Student: A tyrosine on one of the target's loops meets both CDR1 and CDR2 of this nanobody. The target is the Methanosarcina methanogenesis regulatory protein FilR1 middle domain-containing protein, or possibly one domain of it.

Target sequence: MKISLIDLAFLSEKRKDLLLLLEEGPKTGDEIKTALNVNSTSIMPQIKKLKEGRLIVQDEKSAYKLSDMGEIVVEKMEPLLDTVRVFEENYDYWINHDFSAIPEHLLNRIDELGNYFMLEADLNRLFEVPEDFRKNLLESKHIKMFLSYFNPLHIELYAEIVRKEAEMSLILTKPVFDRMKNDYFEDLKMLVESKNTEVYICDKNVTLKDVVTERFCSLVLFDKKGKFDHQRLMSFDESALKWCEELFLYYKDMSRRLDKI

Starting nanobody: QVQLQESGGGLVQPGGSLRLSCAASGSTRFIFMMGWYRQVPGKERELVATIDEYGDTLFADSARGRFTISRGNAKNTVYLQMNNLKPEDTAVYYCWSLRVYRGKETTWGQGTQVTVSS

Predicted complex (target, then binder):
């Protein structure tokens, strides 16, 4: 085999960046250098290789564009690279956590988490709700939460959301519901009786926590030993918000509404 | 109110082990977390380890791999097993609890001295 398209498309960071840039449409050499912040010495050899491998062509206006084959390759390449990036950015998190509660169709779209970051516990302020999470949640007007872990530190947060009259949909797993019913009944009653809050009960054993609003999303997976380790993924990307909202709706569709307690 | 009683401190040689105990009494029903902090004179208290009501644990980097934390059967007692002790582990160790019911309330024990020296 004279040409390895795998090597051509994936081996060079500059060639990957160039192929992805050209998905936007034709670009001149100057536009490429500006967009990728590179000089001629670094990029022209890569352009030559991509032309020789027929993943790009040059049109009559001296602009470079994806070939027909290049368009197909890039269409498949982009979600693959995005998926790899999601895992690589926090590799140790992903290898140690349980994916089983994420339905297959959302796992196949894990790349849509996009640019996310891990909110790690501040060891000196472990007993406080992380400020980035608290602030973004309290500024939200449309809140959806799937709660598979009862954290009593969040009760005051839920009460504040109710006082602000934000719209909130809560899905509680059975263990979370039982704990609130037995030990935090007045707080559960406040949530169920709020006009702007819907409460649902999910009877399935679910090993994740999902929060999504119009402002942000947050995902917590249990570790492979079934432990909640307080590592929280957070994102502001629209694709991540949609992904997390679909996850919430997936569990809402199998949950029952709680109207009275 | 929660009261905390520590025990198990003492003098030990480098590389040795100690097991600290903390028993909670009083209004223990809503204790969400218990754990251990330590303090070297002139420094701020620093976290060593915590364990929540579900058994989920968190360790400071200095303790990870050498210390383990566990709860007793009734969940009102917490143990800190400290192995491979080093001189820098010398400190007063404080049991700590977080009770969460209509607000949050932290409680500290009186402290127990751990001294690691040859």
């Amino acid at each position: 085999m004279k040409i390895s398209l795998i090597d051509l498309a994936f081996l060079s960071e500059k060639r990957k960046d160039l192929l992805l840039l050209l998905e936007e449409g034709p670009k001149t050499g100057d536009e490429i250098k500006t967009a990728l912040n590179v000089n001629s010495t670094s990029i022209m050899p890569q352009i030559k290789k991509l032309k020789e491998g027929r993943l790009i062509v040059q049109d009559e206006k001296s602009a470079y564009k994806l070939s027909d084959m290049g368009e197909i390759v890039v269409e498949k390449m982009e979600p693959l690279l995005d998926t790899v990036r999601v895992f690589e950015e926090n590799y140790d998190y992903w290898i140690n956590h349980d994916f089983s509660a994420i339905p297959e169709h959302l796992l196949n779209r894990i790349d849509e988490l996009g640019n996310y970051f891990m909110l790690e516990a501040d060891l000196n302020r472990l007993f406080e709700v992380p400020e980035d999470f608290r602030k973004n949640l309290l500024e939200s007007k449309h809140i959806k939460m799937f709660l598979s872990y009862f954290n009593p530190l969040h009760i005051e947060l839920y009460a504040e959301i109710v006082r602000k009259e934000a719209e909130m949909s809560l899905i509680l797993t059975k263990p979370v519901f039982d704990r609130m019913k037995n030990d935090y009944f007045e707080d559960l009653k406040m949530l169920v009786e709020s006009k702007n809050t819907e409460v649902y009960i999910c009877d399935k054993n679910v090993t994740l926590k999902d929060v999504v609003t119009e402002r942000f999303c947050s995902l917590v997976l249990f570790d492979k030993k079934g432990k909640f380790d307080h590592q929280r993924l957070m994102s502001f990307d629209e694709s991540a918000l949609k992904w997390c909202e679909e996850l919430f709706l997936y569990y809402k569709d199998m949950s029952r509404r709680l109207d009275k307690i | 109110q929660v009261q905390l009683q520590e025990s198990g401190g003492g003098l030990v040689q480098p590389g040795g082990s100690l097991r600290l105990s903390c028993a909670a009494s009083g209004s223990t029903r809503f204790i969400f977390m218990m754990g251990w902090y330590r303090q070297v004179p002139g420094k701020e208290r620093e976290l060593v380890a915590t364990i929540d009501e579900y058994g989920d644990t968190l360790f400071a980097d200095s303790a990870r791999g050498r210390f383990t934390i566990s709860r007793g059967n009734a969940k009102n007692t917490v143990y800190l097993q400290m192995n491979n002790l080093k001189p820098e582990d010398t400190a007063v160790y404080y049991c700590w609890s977080l009770r969460v019911y209509r607000g949050k309330e932290t409680t500290w024990g009186q402290g127990t001295q751990v001294t690691v020296s040859s």

Tutor: That is the target's Tyr149, numbering sequentially along each chain rather than by an antibody scheme. The structures are all computed, as is every verdict on whether binding rises, falls or holds. Each design is compared with the template, the best one so far.

Student: The binder's Leu98, in CDR3, rests against the target's Phe127 and Leu153. Does Leu98→Val compromise recognition of the target?

Tutor: Yes, recognition is predicted to suffer. Valine keeps no steady target contact, probably because it is too short to reach that hydrophobic pair. The binder's Lys104 also loses its hydrogen bond to the backbone of the target's Phe127.

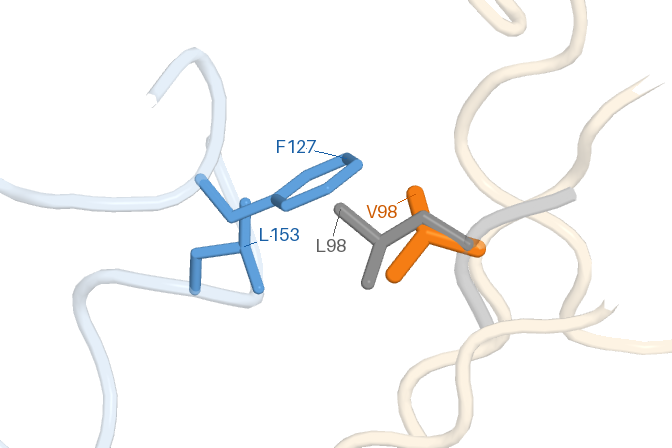
Leu98→Val beside the target's Phe127 and Leu153, with the old side chain gray, the new one orange and target residues blue. These views use one predicted model apiece and draw its polar contacts as dashes; some don't hold up in repeat predictions, and the text doesn't count them.

Student: In CDR1, Phe30 lies against the target's Asp183 and Tyr184. What's the likely effect of Phe30→Tyr?

Tutor: Likely no real change in binding. The ring keeps both contacts and adds a hydrogen bond to the Asp183 backbone, which may only repay the cost of taking the hydroxyl out of water. The template keeps Phe30.

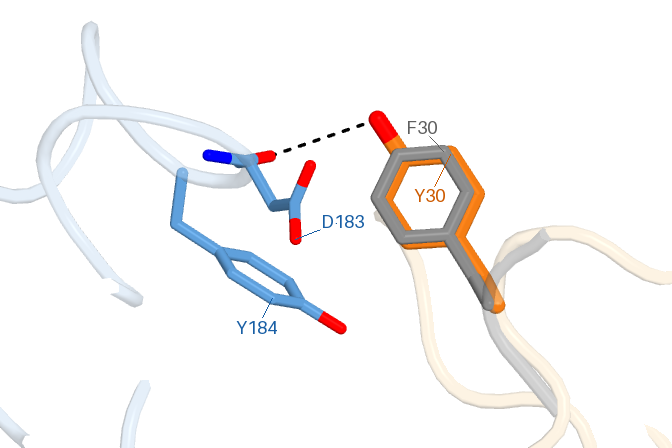
Phe30→Tyr with the target's Asp183 and Tyr184.

Student: Its neighbor Arg29 forms a salt bridge with the target's Asp183 and a hydrogen bond to the Asn182 backbone. Consider Arg29→Ile. Does it raise, lower, or preserve binding?

Tutor: It preserves predicted binding. Isoleucine gives up both polar interactions and simply leans on Asp183, which suggests they contribute little overall. Arg29 stays for now.

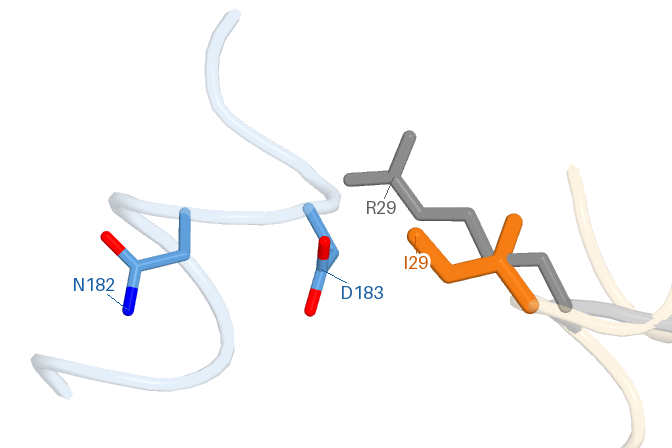
Arg29→Ile with the target's Asn182 and Asp183.

Student: Return to Leu98, against the target's Phe127 and Leu153. Suppose Leu98→Gln were present. Would this be a poorer binder?

Tutor: Yes, a poorer one is predicted. The model cannot place this design with confidence, so I can't describe its contacts. Glutamine has the length that valine lacks, but a polar amide presumably suits those hydrophobic partners badly.

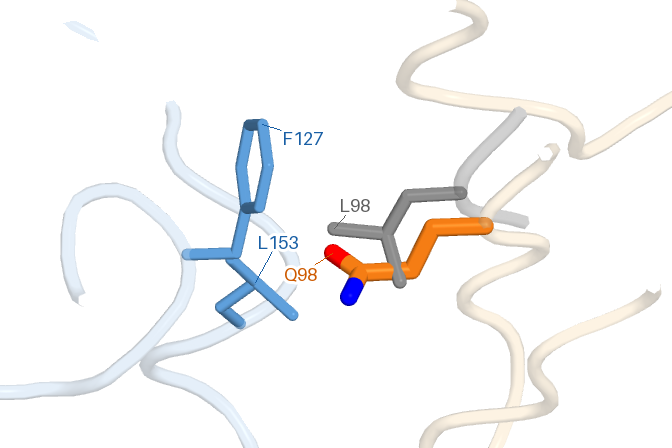
Leu98→Gln with the target's Phe127 and Leu153.

Student: Phe32, in CDR1, touches the target's Tyr149, Asn151 and Pro152. Asp56, in CDR2, touches its Lys227 and Phe228 and hydrogen-bonds to the Phe228 backbone. Does Phe32→Asn/Asp56→Gln compromise recognition?

Tutor: Yes, in the prediction it does. Asn32 reaches only Pro152, while Gln56 keeps both interactions with Phe228 but leaves Lys227. Losing the ring is a plausible cause, though the two mutations can't be judged separately here.

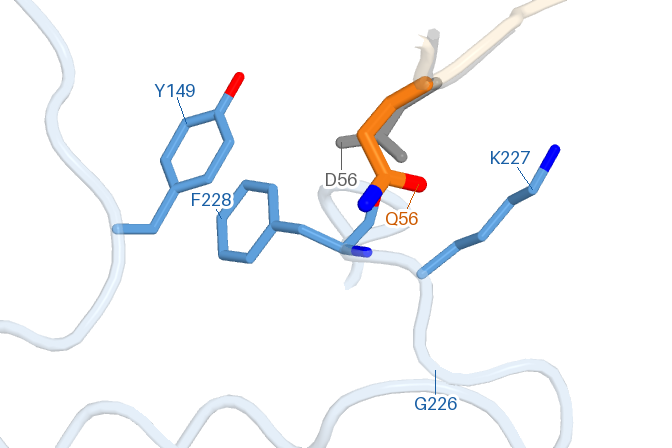
Asp56→Gln with the target's Tyr149, Lys227 and Phe228.

Student: Arg29 still bonds to the target's Asn182 and Asp183, and Thr106, in CDR3, has no steady target contact. What's the likely effect of Arg29→Lys/Thr106→Val?

Tutor: Likely a gain in binding, and this design becomes the template. Lys29 keeps the salt bridge to Asp183 but not the bond to Asn182, and Val106 now packs against the target's Phe127. Replacing a hydroxyl with a methyl should suit an aromatic neighbor, but neither mutation appears alone, so the credit belongs to the pair.

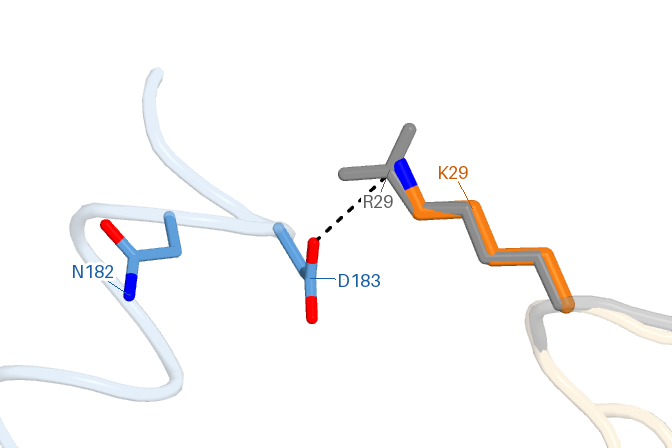
Arg29→Lys with the target's Asn182 and Asp183.

Student: Consider Phe32→Arg, replacing the ring that meets the target's Tyr149, Asn151 and Pro152. Does it raise, lower, or preserve binding?

Tutor: It lowers predicted binding sharply. Arginine touches only Pro152. Elsewhere, the binder's Tyr54 loses its hydrogen bond to the target's Phe150 backbone, Asp56 stops packing on the target's Phe228, and Lys104 stops packing on its Phe127. A flexible, charged side chain seems a poor substitute for a ring on this uncharged patch.

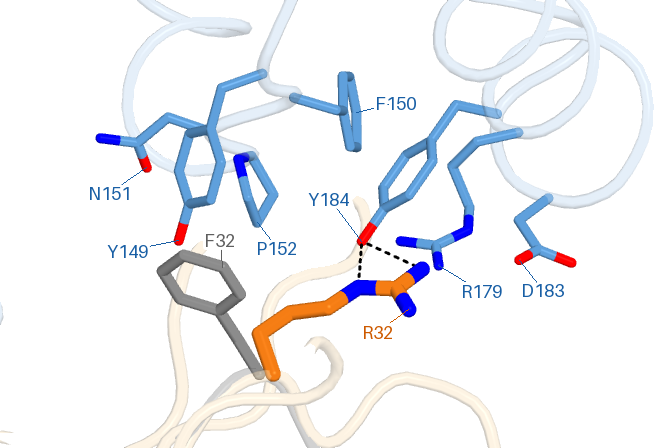
Phe32→Arg with the target's Tyr149, Phe150, Asn151 and Pro152.

Student: In this template, CDR2's Leu58 touches the target's Leu126 and His230. CDR3's Lys104 touches its Phe127 and Leu153 and bonds to the Phe127 backbone. Suppose Leu58→Asn/Lys104→Ile were present. Would this be a poorer binder?

Tutor: Yes, the model expects a poorer one. Asn58 retains only Leu126, and Ile104 only Leu153. The binder's Phe32 also shifts from the target's Tyr149 and Asn151 toward Leu153, and framework Leu47 leaves the target's Leu126. A polar group beside Leu126 could be costly, as could the lost hydrogen bond, and this design can't separate them.

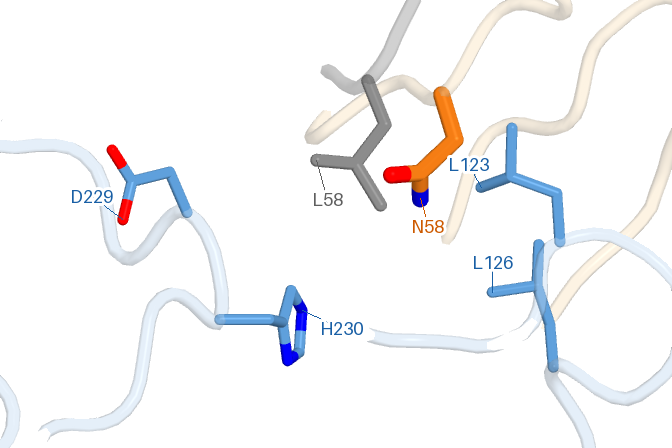
Leu58→Asn with the target's Leu123, Leu126, Asp229 and His230.

Student: Does Phe32→Val, at that same contact with the target's Tyr149, Asn151 and Pro152, compromise recognition?

Tutor: Yes, predicted recognition is weaker. Valine also reaches only Pro152. The binder's Asp56 gains a salt bridge with the target's Lys227, but Lys29 loses its salt bridge, and Tyr54 and Asp56 lose their hydrogen bonds to the target's backbone. Being hydrophobic is apparently not enough at position 32 without breadth.

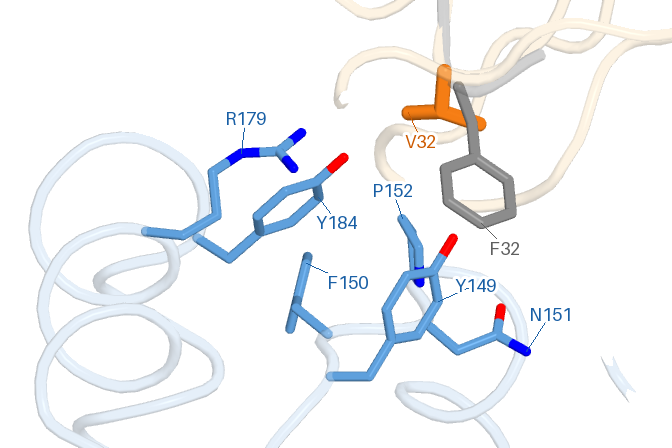
Phe32→Val with the target's Tyr149, Phe150, Asn151 and Pro152.

Student: Val100, in CDR3, sits against the target's helical Pro152 and Leu153, and its backbone hydrogen-bonds to the target's Tyr184. What's the likely effect of Val100→Tyr?

Tutor: Likely a loss in binding. Tyrosine keeps Pro152 and the backbone bond, reaches the target's Ile155 and Glu156, and hydrogen-bonds to the latter. However, it leaves Leu153, and the binder's Tyr54 loses its bond to the target's Phe150. The ring may be too bulky to sit where valine does, whatever it gains farther out.

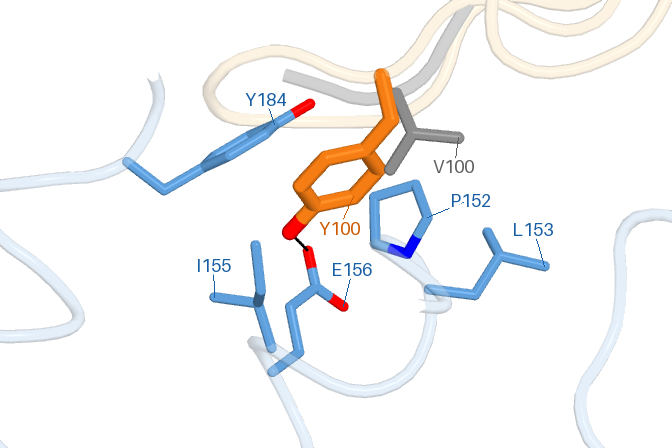
Val100→Tyr with the target's Pro152, Leu153, Ile155, Glu156 and Tyr184.

Student: Consider Phe32→Trp, again facing the target's Tyr149, Asn151 and Pro152. Does it raise, lower, or preserve binding?

Tutor: It raises predicted binding, and Trp32 joins the template. Tryptophan keeps those contacts, extends to the target's Leu153 and His230, and hydrogen-bonds to Tyr149. The broader ring probably covers the patch more fully while supplying an NH donor. The binder's Tyr54 loses its bond to the target's Phe150 here too, so that bond looks dispensable.

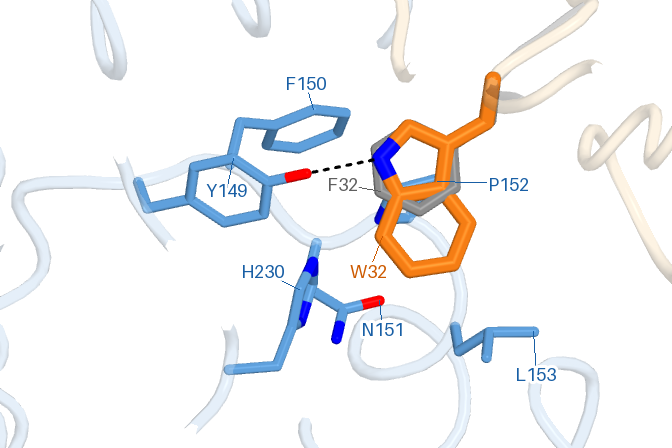
Phe32→Trp with the target's Tyr149, Asn151, Pro152, Leu153 and His230.

Student: Leu58 now touches the target's Leu126, Asp229 and His230. Suppose Leu58→Ile were present. Would this be a poorer binder?

Tutor: No, a better one is predicted, and Ile58 is carried forward. It keeps Leu126 and His230 and leaves Asp229, while the binder's Trp96, in CDR3, gains contact with Leu126. Isoleucine is the same size as leucine but branches nearer the backbone, which may let the binder settle more snugly on this loop.

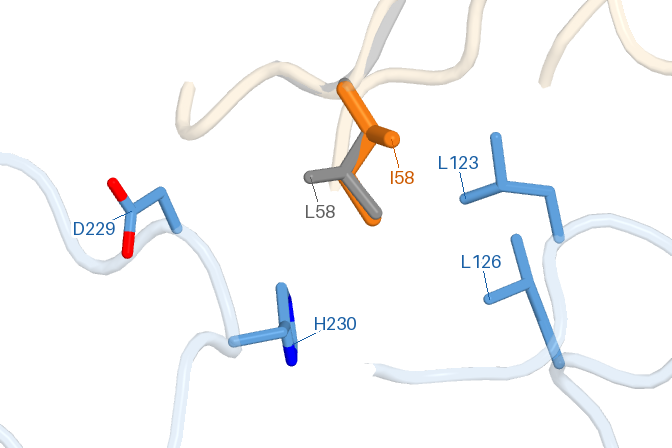
Leu58→Ile with the target's Leu123, Leu126, Asp229 and His230.

Student: Tyr54, in CDR2, packs against the target's Tyr149. Does Tyr54→Asp compromise recognition?

Tutor: No, predicted recognition is about the same. Aspartate only grazes the target's Tyr149 and Lys227. The lost ring may matter little because the binder's Trp32 already covers Tyr149. With no clear gain, the template keeps Tyr54.

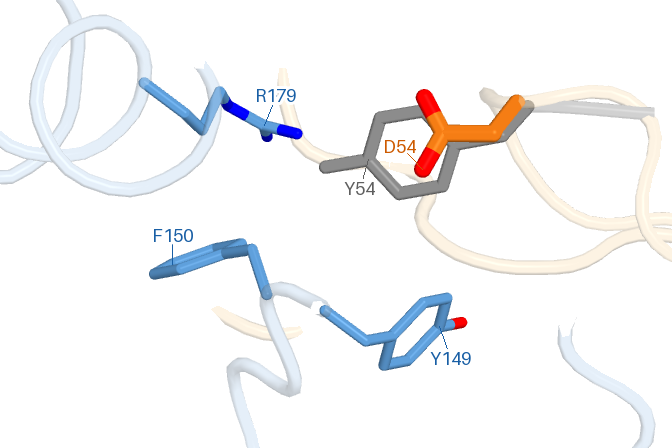
Tyr54→Asp with the target's Tyr149, Phe150 and Arg179.

Student: Val100 still meets the target's Pro152 and Leu153, with its backbone bonded to Tyr184. What's the likely effect of Val100→Leu?

Tutor: Likely a large loss in binding. Leucine keeps all those interactions, and the binder's Lys104 gains contact with the target's Leu153. But Trp96 leaves the target's Leu126, and CDR3's Arg102 loses a salt bridge with its Asp187. Extra bulk may displace CDR3, though the contacts don't explain why leucine costs so much when tyrosine is larger still.

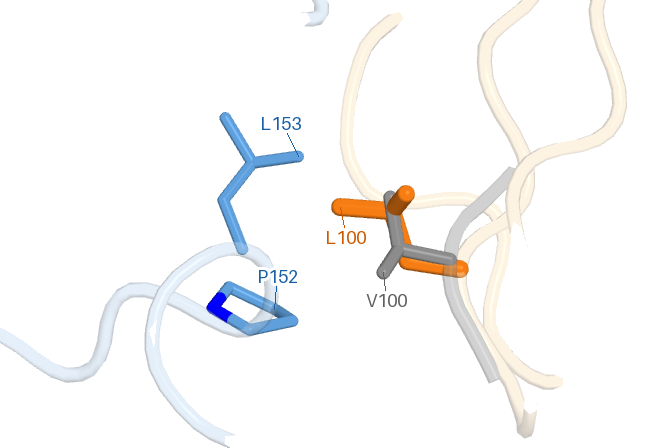
Val100→Leu with the target's Pro152 and Leu153.

Student: Which design comes out best overall?

Tutor: The one carrying Arg29→Lys/Phe32→Trp/Leu58→Ile/Thr106→Val. It is predicted to bind far better than the starting nanobody, and its interface is modelled with confidence.

Final sequence: QVQLQESGGGLVQPGGSLRLSCAASGSTKFIWMMGWYRQVPGKERELVATIDEYGDTIFADSARGRFTISRGNAKNTVYLQMNNLKPEDTAVYYCWSLRVYRGKEVTWGQGTQVTVSS

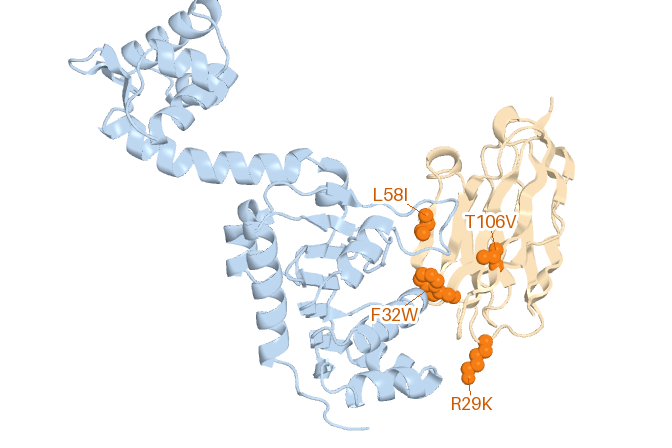
The final complex, with the target pale blue, the binder pale orange and the side chains that differ from the start as orange spheres.

Student: So what does this target want from a binder?

Tutor: The predictions favor closely fitted, mostly hydrophobic side chains. Binder position 32 needs a broad aromatic ring, preferably tryptophan, over the target's Tyr149, Asn151, Pro152 and Leu153. Position 100 does best with a compact valine against Pro152 and Leu153. Position 98 needs leucine's nonpolar reach toward the target's Phe127, and position 58 prefers isoleucine against its Leu126 and His230. Lys104 and Val106 also meet Phe127, though their separate worth is unknown.

Binder positions 29, 30 and 54 look more forgiving, and an extra hydrogen bond is no guarantee of improvement. The predictions argue against small or charged residues at 32, shorter or polar ones at 98, and anything bulkier than valine at 100.